Side-chain replacements in an antibody Fv designed against cytochrome c

The target was cytochrome c from Bacteroidota, possibly a single domain of it: MAFACGGRAENNKPVDSSPKFTQYYNQGEQLYQKYCSNCHQKDGAGLGRVYPPLNVSDYMDNHFNDVICLMRNGKKGELTVNNVNFHQPMPGIPALTDLEIAEIATYIYNTWSHQRGIVEVKEASMILNACPPSE

The starting Fv, with each chain numbered sequentially, was: VH: QVQLVQSGAEVKKPGSSVKVSCKASGYTSTSRAANWVRQAPGQGLEWMGRIFPHSDNTDYNGKFKGRVTITADKSTSTAYMELSSLRSEDTAVYYCARNDVNRPYIAYWGQGTLVTVSS VL: DIVMTQTPLSLPVTPGEPASISCRSSKSVYRGGGIHLLYWYLQKPGQSPQLLIYQASTRASGVPDRFSGSGSGTDFTLKISRVEAEDVGVYYCAQSVEVPQTFGGGTKVEIK

Backbone model:
């Protein structure tokens, strides 16, 4: 019988990564737990038809810049993820700094089914400066 | 469709270096890691390393002990692998390979480049 | 490094018959969220490898439904329900849960 062993979580973290990636990823995980997991859940599965999944998400694959923008600005209106329609507004979190958004993005884009590599604060800032006005 | 086209076959002396190129065409995103995988004659597949082109971050297989350098040129959509201090055991077909977008797995493979190391 | 062990090493088959290939990893390839970072590749004679199955059980685009993957944790199986002549080649399992990415030793499927 194979179990998860000792004090290690079942989720494998990226290994042999640069110190900068590791710092972003670990901080991003803490920020995700604080700001995101109540809705999107710790495993990123979302909740039924109310909160979309992140762990496998065609929206995250196809709309990277929008994901960065909606962390600050939120999202209203209908959203389709994996052919499921979601109507619940996502609140923005204007208190998050550009760095913290980059850290959350590094975490969610390198956990579960994803591996994008680091999302650096410079990249996140460029995207955030070009976000459409919030609705 | 994504296509990966590699530079041609090379014959090298032991102790020299080789640099293999791989140009991507079709729709490609900088979020697709570029990998190098080799296959010695009659043998299996051996992952050498990867680069994330948007950040230039690299990961290497420690078996090569720093002999491998992987780089990317985003302006030409080209990845490179340089293997130094060549040995006869480095005779292999070298594949470039690209991940699917935002994924940790290789989805696209180049045609391969034969590197022969002989005295 | 995660060692990927495939059995059998050679698998002669009669066309139309089923085939089954086992892959065992020395460490769990589970990433969380129901996701296993386990992949299957086919290298046909004289060709580059091609992706067949990702995330243990999902067929890549264009792969016929006679190919199926299953398993979890450390123990995975690729099945071909009815082998066709075009299915000959070497099959590799692979993991990408940690660096270095590693491949199984391969299973050569051939027509007997």
């Amino acid at each position: 019988m194979a179990f998860a062993c000792g004090g290690r979580a079942e989720n494998n973290k990226p290994v042999d990564s640069s110190p900068k990636f590791t710092q972003y990823y670990n901080q991003g995980e803490q920020l995700y737990q604080k700001y995101c997991s109540n809705c999107h859940q710790k495993d990123g599965a979302g909740l039924g038809r109310v909160y979309p999944p992140l762990n496998v998400s065609d929206y995250m694959d196809n709309h990277f810049n929008d994901v960065i923008c909606l962390m600050r600005n939120g999202k209203k209106g209908e959203l389709t993820v994996n052919n499921v329609n979601f109507h619940q507004p996502m609140p923005g979190i204007p208190a998050l700094t550009d760095l913290e958004i980059a850290e959350i993005a590094t975490y969610i884009y390198n956990t579960w089914s994803h591996q994008r590599g680091i999302v650096e604060v410079k990249e996140a800032s460029m995207i955030l400066n070009a976000c459409p006005p919030s609705e | 469709q994504v296509q990966l086209v590699q530079s041609g076959a090379e014959v090298k002396k032991p102790g020299s270096s080789v640099k293999v190129s791989c140009k991507a065409s079709g729709y490609t995103s900088t979020s697709r890691a570029a990998n190098w995988v080799r296959q010695a004659p009659g043998q299996g597949l051996e992952w050498m390393g990867r680069i994330f082109p948007h950040s230039d971050n690299t990961d290497y297989n420690g078996k090569f002990k720093g002999r491998v350098t992987i780089t990317a040129d985003k302006s030409t959509s080209t990845a490179y692998m340089e293997l130094s201090s060549l040995r006869s055991e480095d005779t292999a077909v070298y594949y470039c390979a690209r991940n699917d977008v935002n994924r940790p797995y290789i989805a696209y493979w180049g045609q391969g480049t034969l590197v022969t190391v002989s005295s | 490094d995660i060692v990927m062990t495939q059995t059998p090493l050679s698998l002669p088959v009669t066309p139309g018959e089923p085939a089954s290939i086992s892959c065992r990893s020395s460490k769990s390839v589970y990433r969380g969220g129901g996701i296993h970072l386990l992949y299957w590749y086919l290298q046909k004679p004289g060709q580059s490898p091609q992706l067949l199955i990702y995330q243990a059980s999902t067929r890549a685009s264009g792969v016929p439904d006679r190919f199926s993957g299953s398993g979890s944790g450390t123990d995975f199986t690729l099945k071909i329900s009815r082998v066709e002549a075009e299915d000959v080649g070497v099959y590799y399992c692979a993991q990408s849960v940690e660096v270095p990415q590693t491949f199984g030793g391969g299973t050569k499927v051939e027509i007997k």

Every structure and effect reported here was computed from a model of the complex, not measured.

Given heavy N102V, the first variant was expected to fall far short of the starting design in binding the target. In CDR-H3, the asparagine had rested against target Y109 and R116, hydrogen-bonded to R116, and paired its backbone with that of target Q115. With valine, whose branched side chain cannot form hydrogen bonds, the Fv could not be placed reliably on the target.

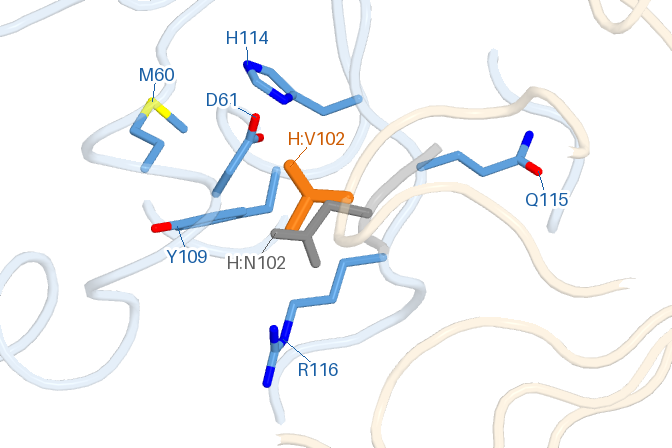
Heavy N102V near target Y109, Q115 and R116, with the old side chain in gray, the new one in orange and target residues in blue. Each close-up shows one of several predicted models, with close polar atoms joined by dashes; the text goes by what most predictions agree on, which may be fewer bonds.

The light R31H variant was predicted to engage the target far less strongly than the starting design, which remained the current lead. This CDR-L1 arginine had hydrogen-bonded to the backbone of target N110 and H114 and lain against target W112. Histidine gave no dependable binding mode, probably because it is too short to reach both backbone sites.

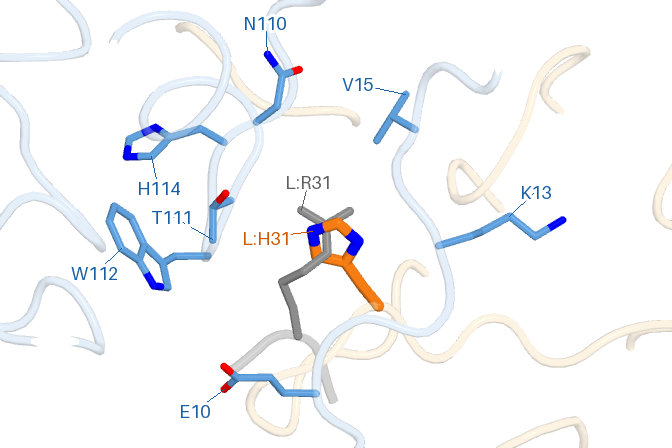
Light R31H with target N110, W112 and H114.

Heavy S31D produced tighter modelled binding than the current lead and was carried forward. The CDR-H1 serine had simply rested against target R116, whereas the aspartate formed a salt bridge with it. Heavy H54 also gained a hydrogen bond to the backbone of that arginine. Placing a negative charge beside a positive one was the likely source of the gain.

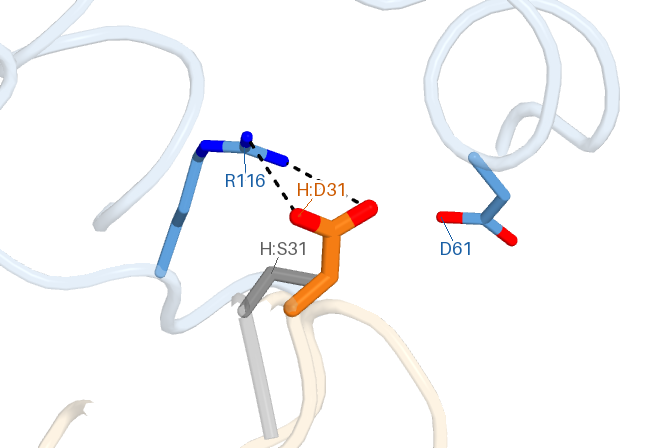
Heavy S31D with target D61 and R116.

Heavy V101K left the predicted hold on the target about as it was, and the lead kept its valine. That CDR-H3 residue had sat against target D61, while the lysine hydrogen-bonded to neighboring N62. Two losses may have offset the new bond: the salt bridge from heavy D31 to target R116, and the contact of light V99 with target D16.

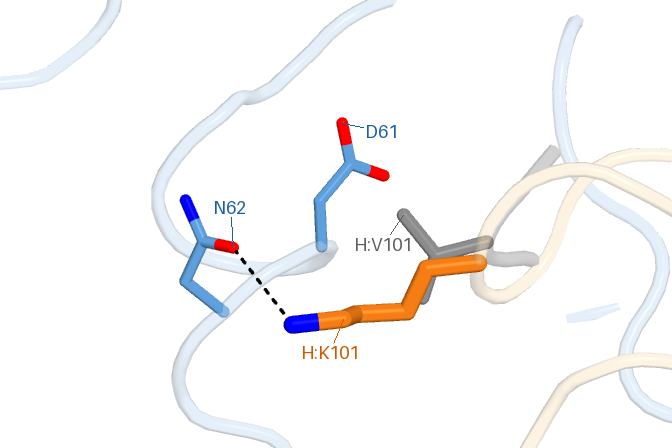
Heavy V101K with target D61 and N62.

Computed affinity following light K27E turned out lower than that of the current lead. The CDR-L1 lysine had only grazed target N12. The glutamate made no lasting contact, and light V99 lost its contact with target D16. These small changes did not clearly explain the decline, and the lysine was retained.

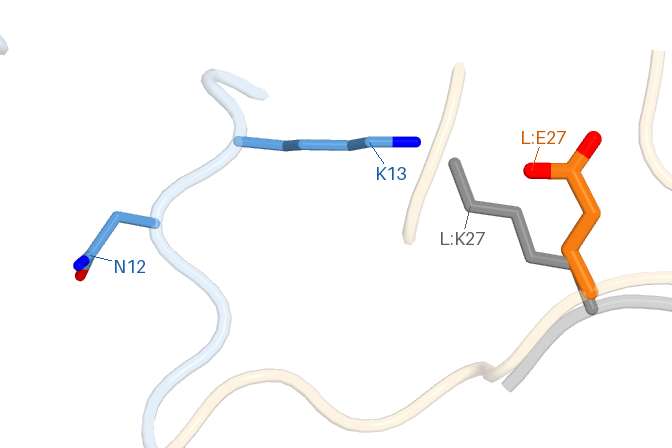
Light K27E with target N12 and K13.

For heavy V101S, the affinity prediction was a steep decline from the current lead. Where valine had lain against target D61, serine left the placement of the whole Fv uncertain. Since lysine had been tolerated, the position may need some hydrocarbon bulk, which valine and the stem of lysine supply and serine does not.

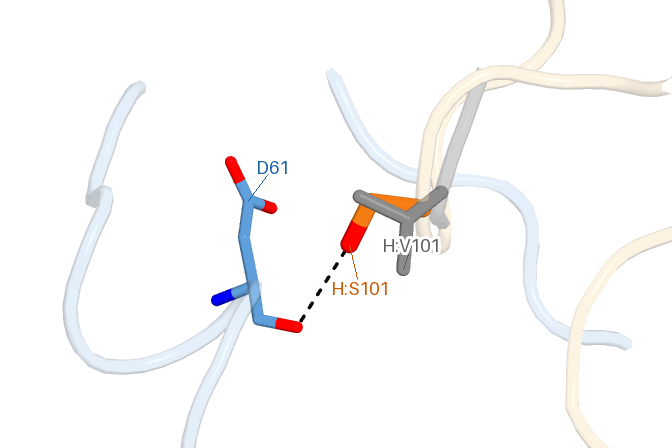
Heavy V101S with target D61.

Given heavy S55R, the variant was expected to bind far more weakly than the current lead. The CDR-H2 serine had just brushed target I118, and no reliable complex emerged with arginine. So slight a contact could hardly account for the loss, although a long, charged side chain may not have fitted there.

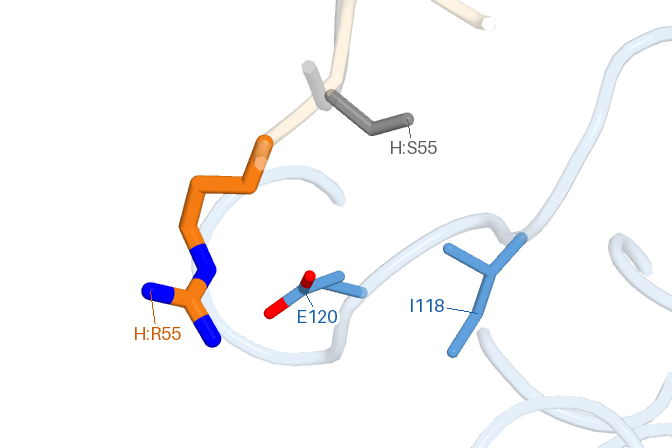
Heavy S55R with target I118 and E120.

The heavy N102K variant engaged the target far less strongly in the model than the current lead did. No settled arrangement replaced the asparagine's contact with target Y109 and its hydrogen bonds to target Q115 and R116. Like valine, lysine lacks the compact amide that seemed to suit this site, and it would also bring a positive charge close to target R116.

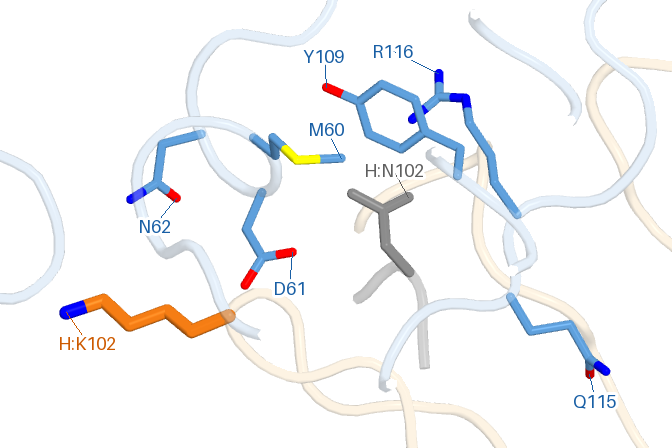
Heavy N102K, laid onto the earlier design's pose, with target D61, Y109, Q115 and R116.

Heavy N102T, compared with the current lead, produced much looser predicted binding. The asparagine's contacts with target Y109, Q115 and R116 again gave way to an ill-defined complex. Threonine is small and can hydrogen-bond, so polarity alone appeared insufficient. Together with valine and lysine, it suggested that the site depended on the particular reach and shape of asparagine.

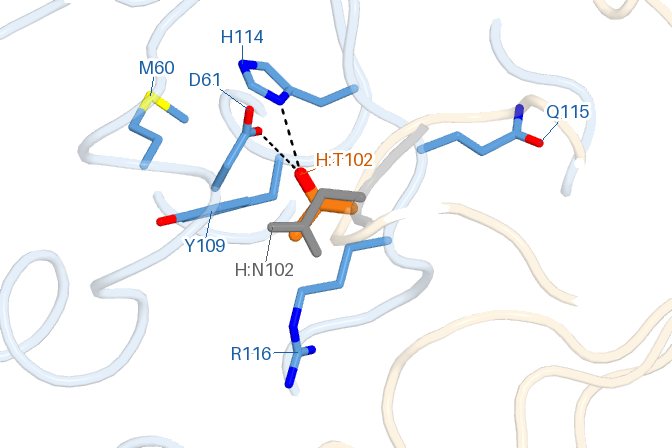
Heavy N102T with target Y109, Q115 and R116.

Light I35T left the modelled hold on the target tighter, and this variant became the current lead. In CDR-L1, the threonine lay against target W112 and S113, just as isoleucine had. Two hydrogen bonds disappeared elsewhere, one from heavy R103 to target H114 and one from the backbone of light G33 to target N55. A smaller, more polar side chain may have suited this loop surface, but the contacts did not explain the gain.

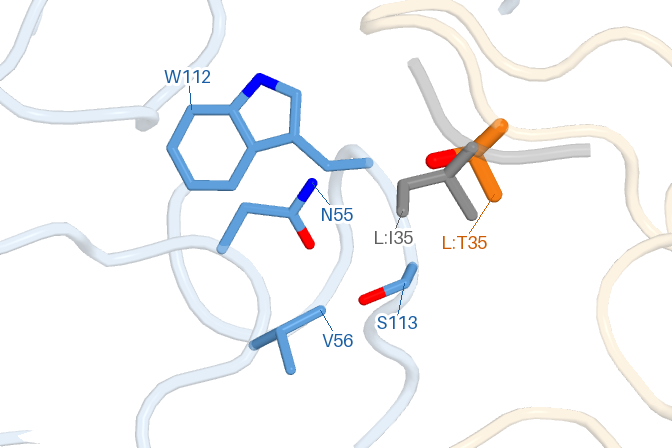
Light I35T with target N55, V56, W112 and S113.

Predicted affinity following heavy S55W turned out far lower than that of the current lead. The serine's glancing contact with target I118 was exchanged for a complex that could not be modelled with confidence. Tryptophan and arginine differ in chemistry but are both large, which pointed to limited room or to a role for serine in shaping CDR-H2.

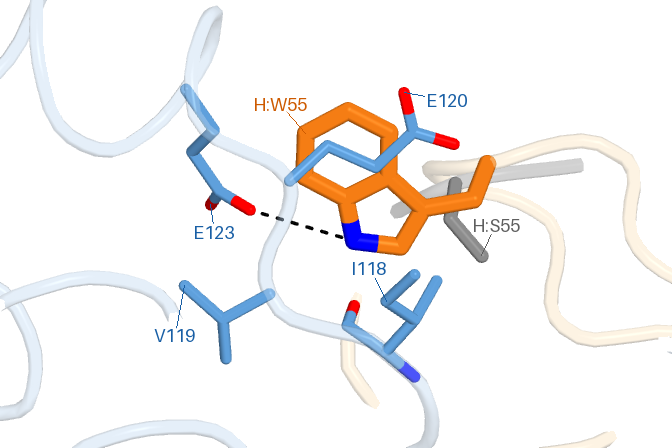
Heavy S55W with target I118, V119, E120 and E123.

For heavy D100E, the affinity prediction was an improvement over the current lead, and the replacement was kept. Neither acid at this CDR-H3 position made a persistent contact with the target, and light E98 lost its contact with target V15. The extra methylene group may have acted indirectly on the conformation of the loop, since no new contact accounted for the result.

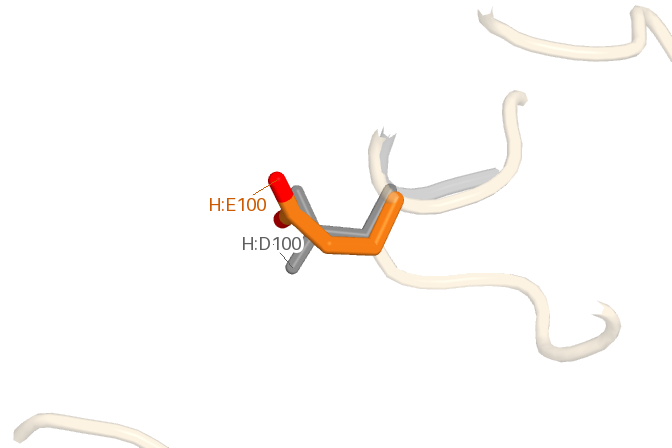
Heavy D100E, with no target residue close enough to be drawn.

Given heavy F52Y, V101K and A107L together with light T35I, the variant was expected to surpass the current lead in binding, and all four replacements were carried forward. In CDR-H2, heavy Y52 kept the phenylalanine's contacts with target R116 and G117 but not with Q115. Heavy K101 only skimmed target D61 and N62, where valine had sat against D61, and heavy position 107 in CDR-H3 had no stable target contact before or after. The restored light I35 lay against target V56, W112 and S113, whereas the threonine had by then been only lightly touching the last two.

Neighboring contacts shifted as well. Heavy N102 traded a hydrogen bond to target D61 for one to that residue's backbone, heavy R103 settled against D61, and light Y30 gained a backbone-to-backbone hydrogen bond with target N12. Heavy D31 lost its close packing with target R116 while keeping the salt bridge, and heavy R50 lost its hydrogen bond to target Q115. Because the replacements arrived together, none could be credited individually.

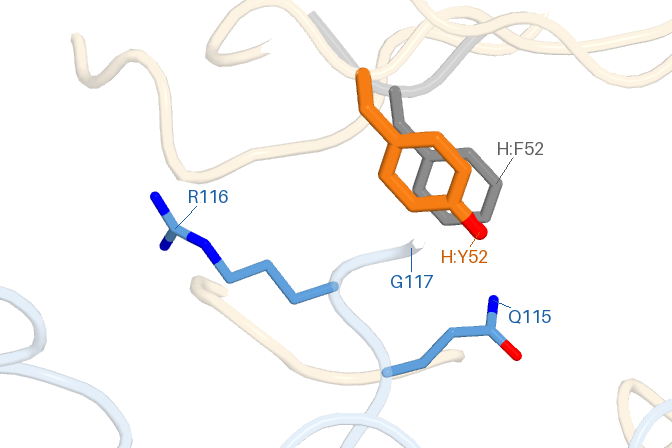
Heavy F52Y with target Q115, R116 and G117.

The light T58I variant was predicted to engage the target about as strongly as the current lead, and it was not adopted. Neither threonine nor isoleucine at this CDR-L2 position touched the target consistently, so the added hydrophobic surface presumably had no partner there.

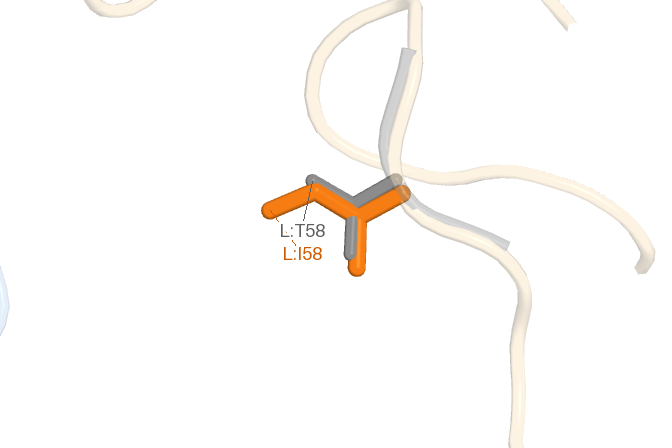
Light T58I, with no target residue close enough to be drawn.

Heavy K101I and N102T, combined with light Y30F and R31H, produced far looser computed binding than the current lead, with no trustworthy placement of the Fv. Heavy K101 had been marginal to target D61 and N62, and light Y30 had bonded to target N12 through its backbone, which phenylalanine could in principle also do. By contrast, heavy N102 had engaged target D61, Y109, Q115 and R116, and light R31 had engaged target N110, T111, W112 and H114. Heavy N102T and light R31H had each been very damaging alone and were the likely causes, leaving the effects of the other two replacements unknown.

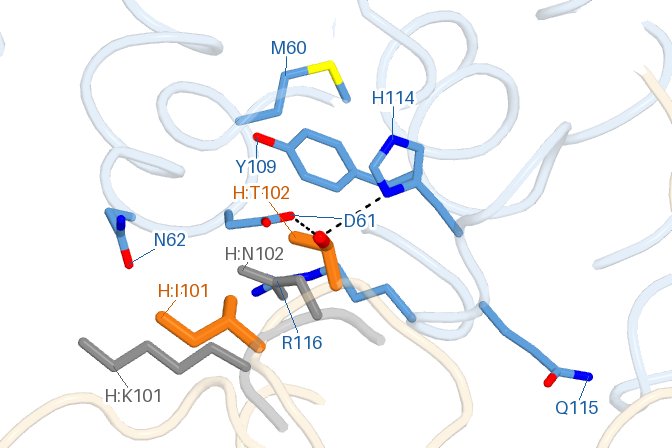
Heavy N102T and K101I with target D61, N62, Y109, Q115 and R116.

Light Q101N left the predicted hold on the target essentially unchanged, and the current lead stood. The CDR-L3 glutamine had scarcely reached target Q115, and the shorter asparagine made no regular contact. That peripheral touch apparently contributed little.

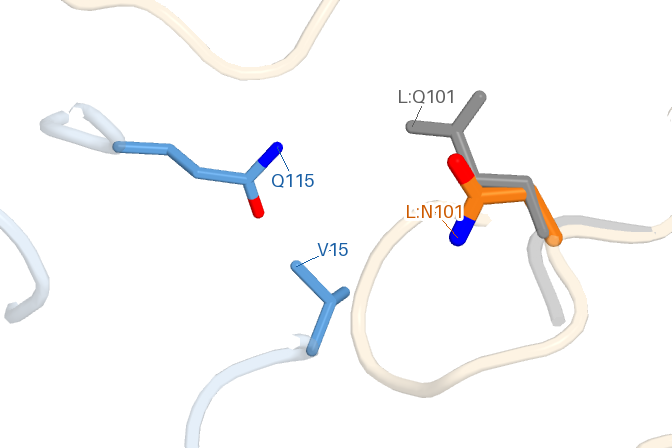
Light Q101N with target V15 and Q115.

Modelled affinity following light R31W turned out far lower than that of the current lead. The arginine had hydrogen-bonded to the backbone of target N110 and H114 while lying along T111 and W112, and tryptophan yielded no well-defined complex. As with histidine, a rigid ring seemed unable to stand in for a flexible side chain whose tip donates several hydrogen bonds.

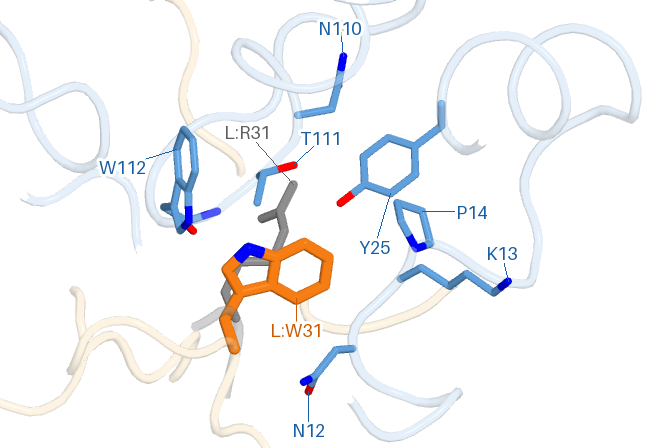
Light R31W with target N110, T111 and W112.

The best design overall carried heavy S31D, F52Y, D100E, V101K and A107L, with the light chain back at its starting sequence. Its interface was modelled with confidence, and it was predicted to bind far better than the starting design.

Its sequence was: VH: QVQLVQSGAEVKKPGSSVKVSCKASGYTSTDRAANWVRQAPGQGLEWMGRIYPHSDNTDYNGKFKGRVTITADKSTSTAYMELSSLRSEDTAVYYCARNEKNRPYILYWGQGTLVTVSS VL: DIVMTQTPLSLPVTPGEPASISCRSSKSVYRGGGIHLLYWYLQKPGQSPQLLIYQASTRASGVPDRFSGSGSGTDFTLKISRVEAEDVGVYYCAQSVEVPQTFGGGTKVEIK

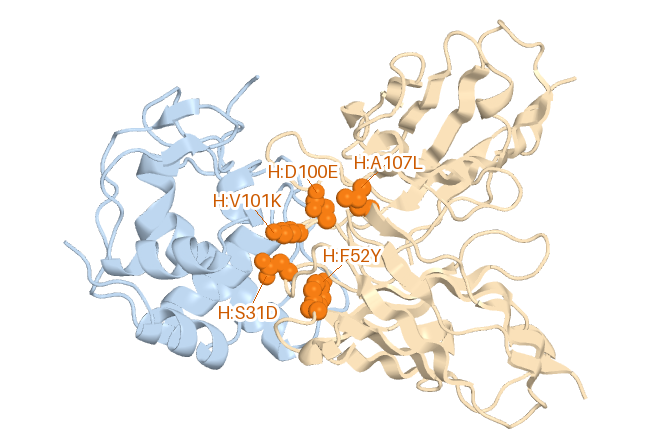
The whole final complex, with the target in pale blue, the binder in pale orange and the side chains that differ from the start as orange spheres.

The predictions favored a binder that gripped the target stretch from Y109 to I118, supported by contacts at target D61 and N12. They most clearly called for asparagine at heavy 102, beside target Q115 and R116, and arginine at light 31, reaching the backbone of target N110 and H114. Complementary charge also featured: aspartate was preferred to serine at heavy 31, opposite target R116, and heavy R103, which was never varied, paired with target D61. An aromatic ring at heavy 52 covered target R116 and G117, isoleucine or threonine at light 35 met target W112 and S113, and the CDR-L1 backbone held target N12. Glutamate was preferred to aspartate at heavy 100 despite having no steady partner on the target, and heavy 101 accepted valine or lysine. The predictions argued against valine, threonine or lysine at heavy 102, rings at light 31, large side chains at heavy 55, serine at heavy 101 and, less strongly, glutamate at light 27.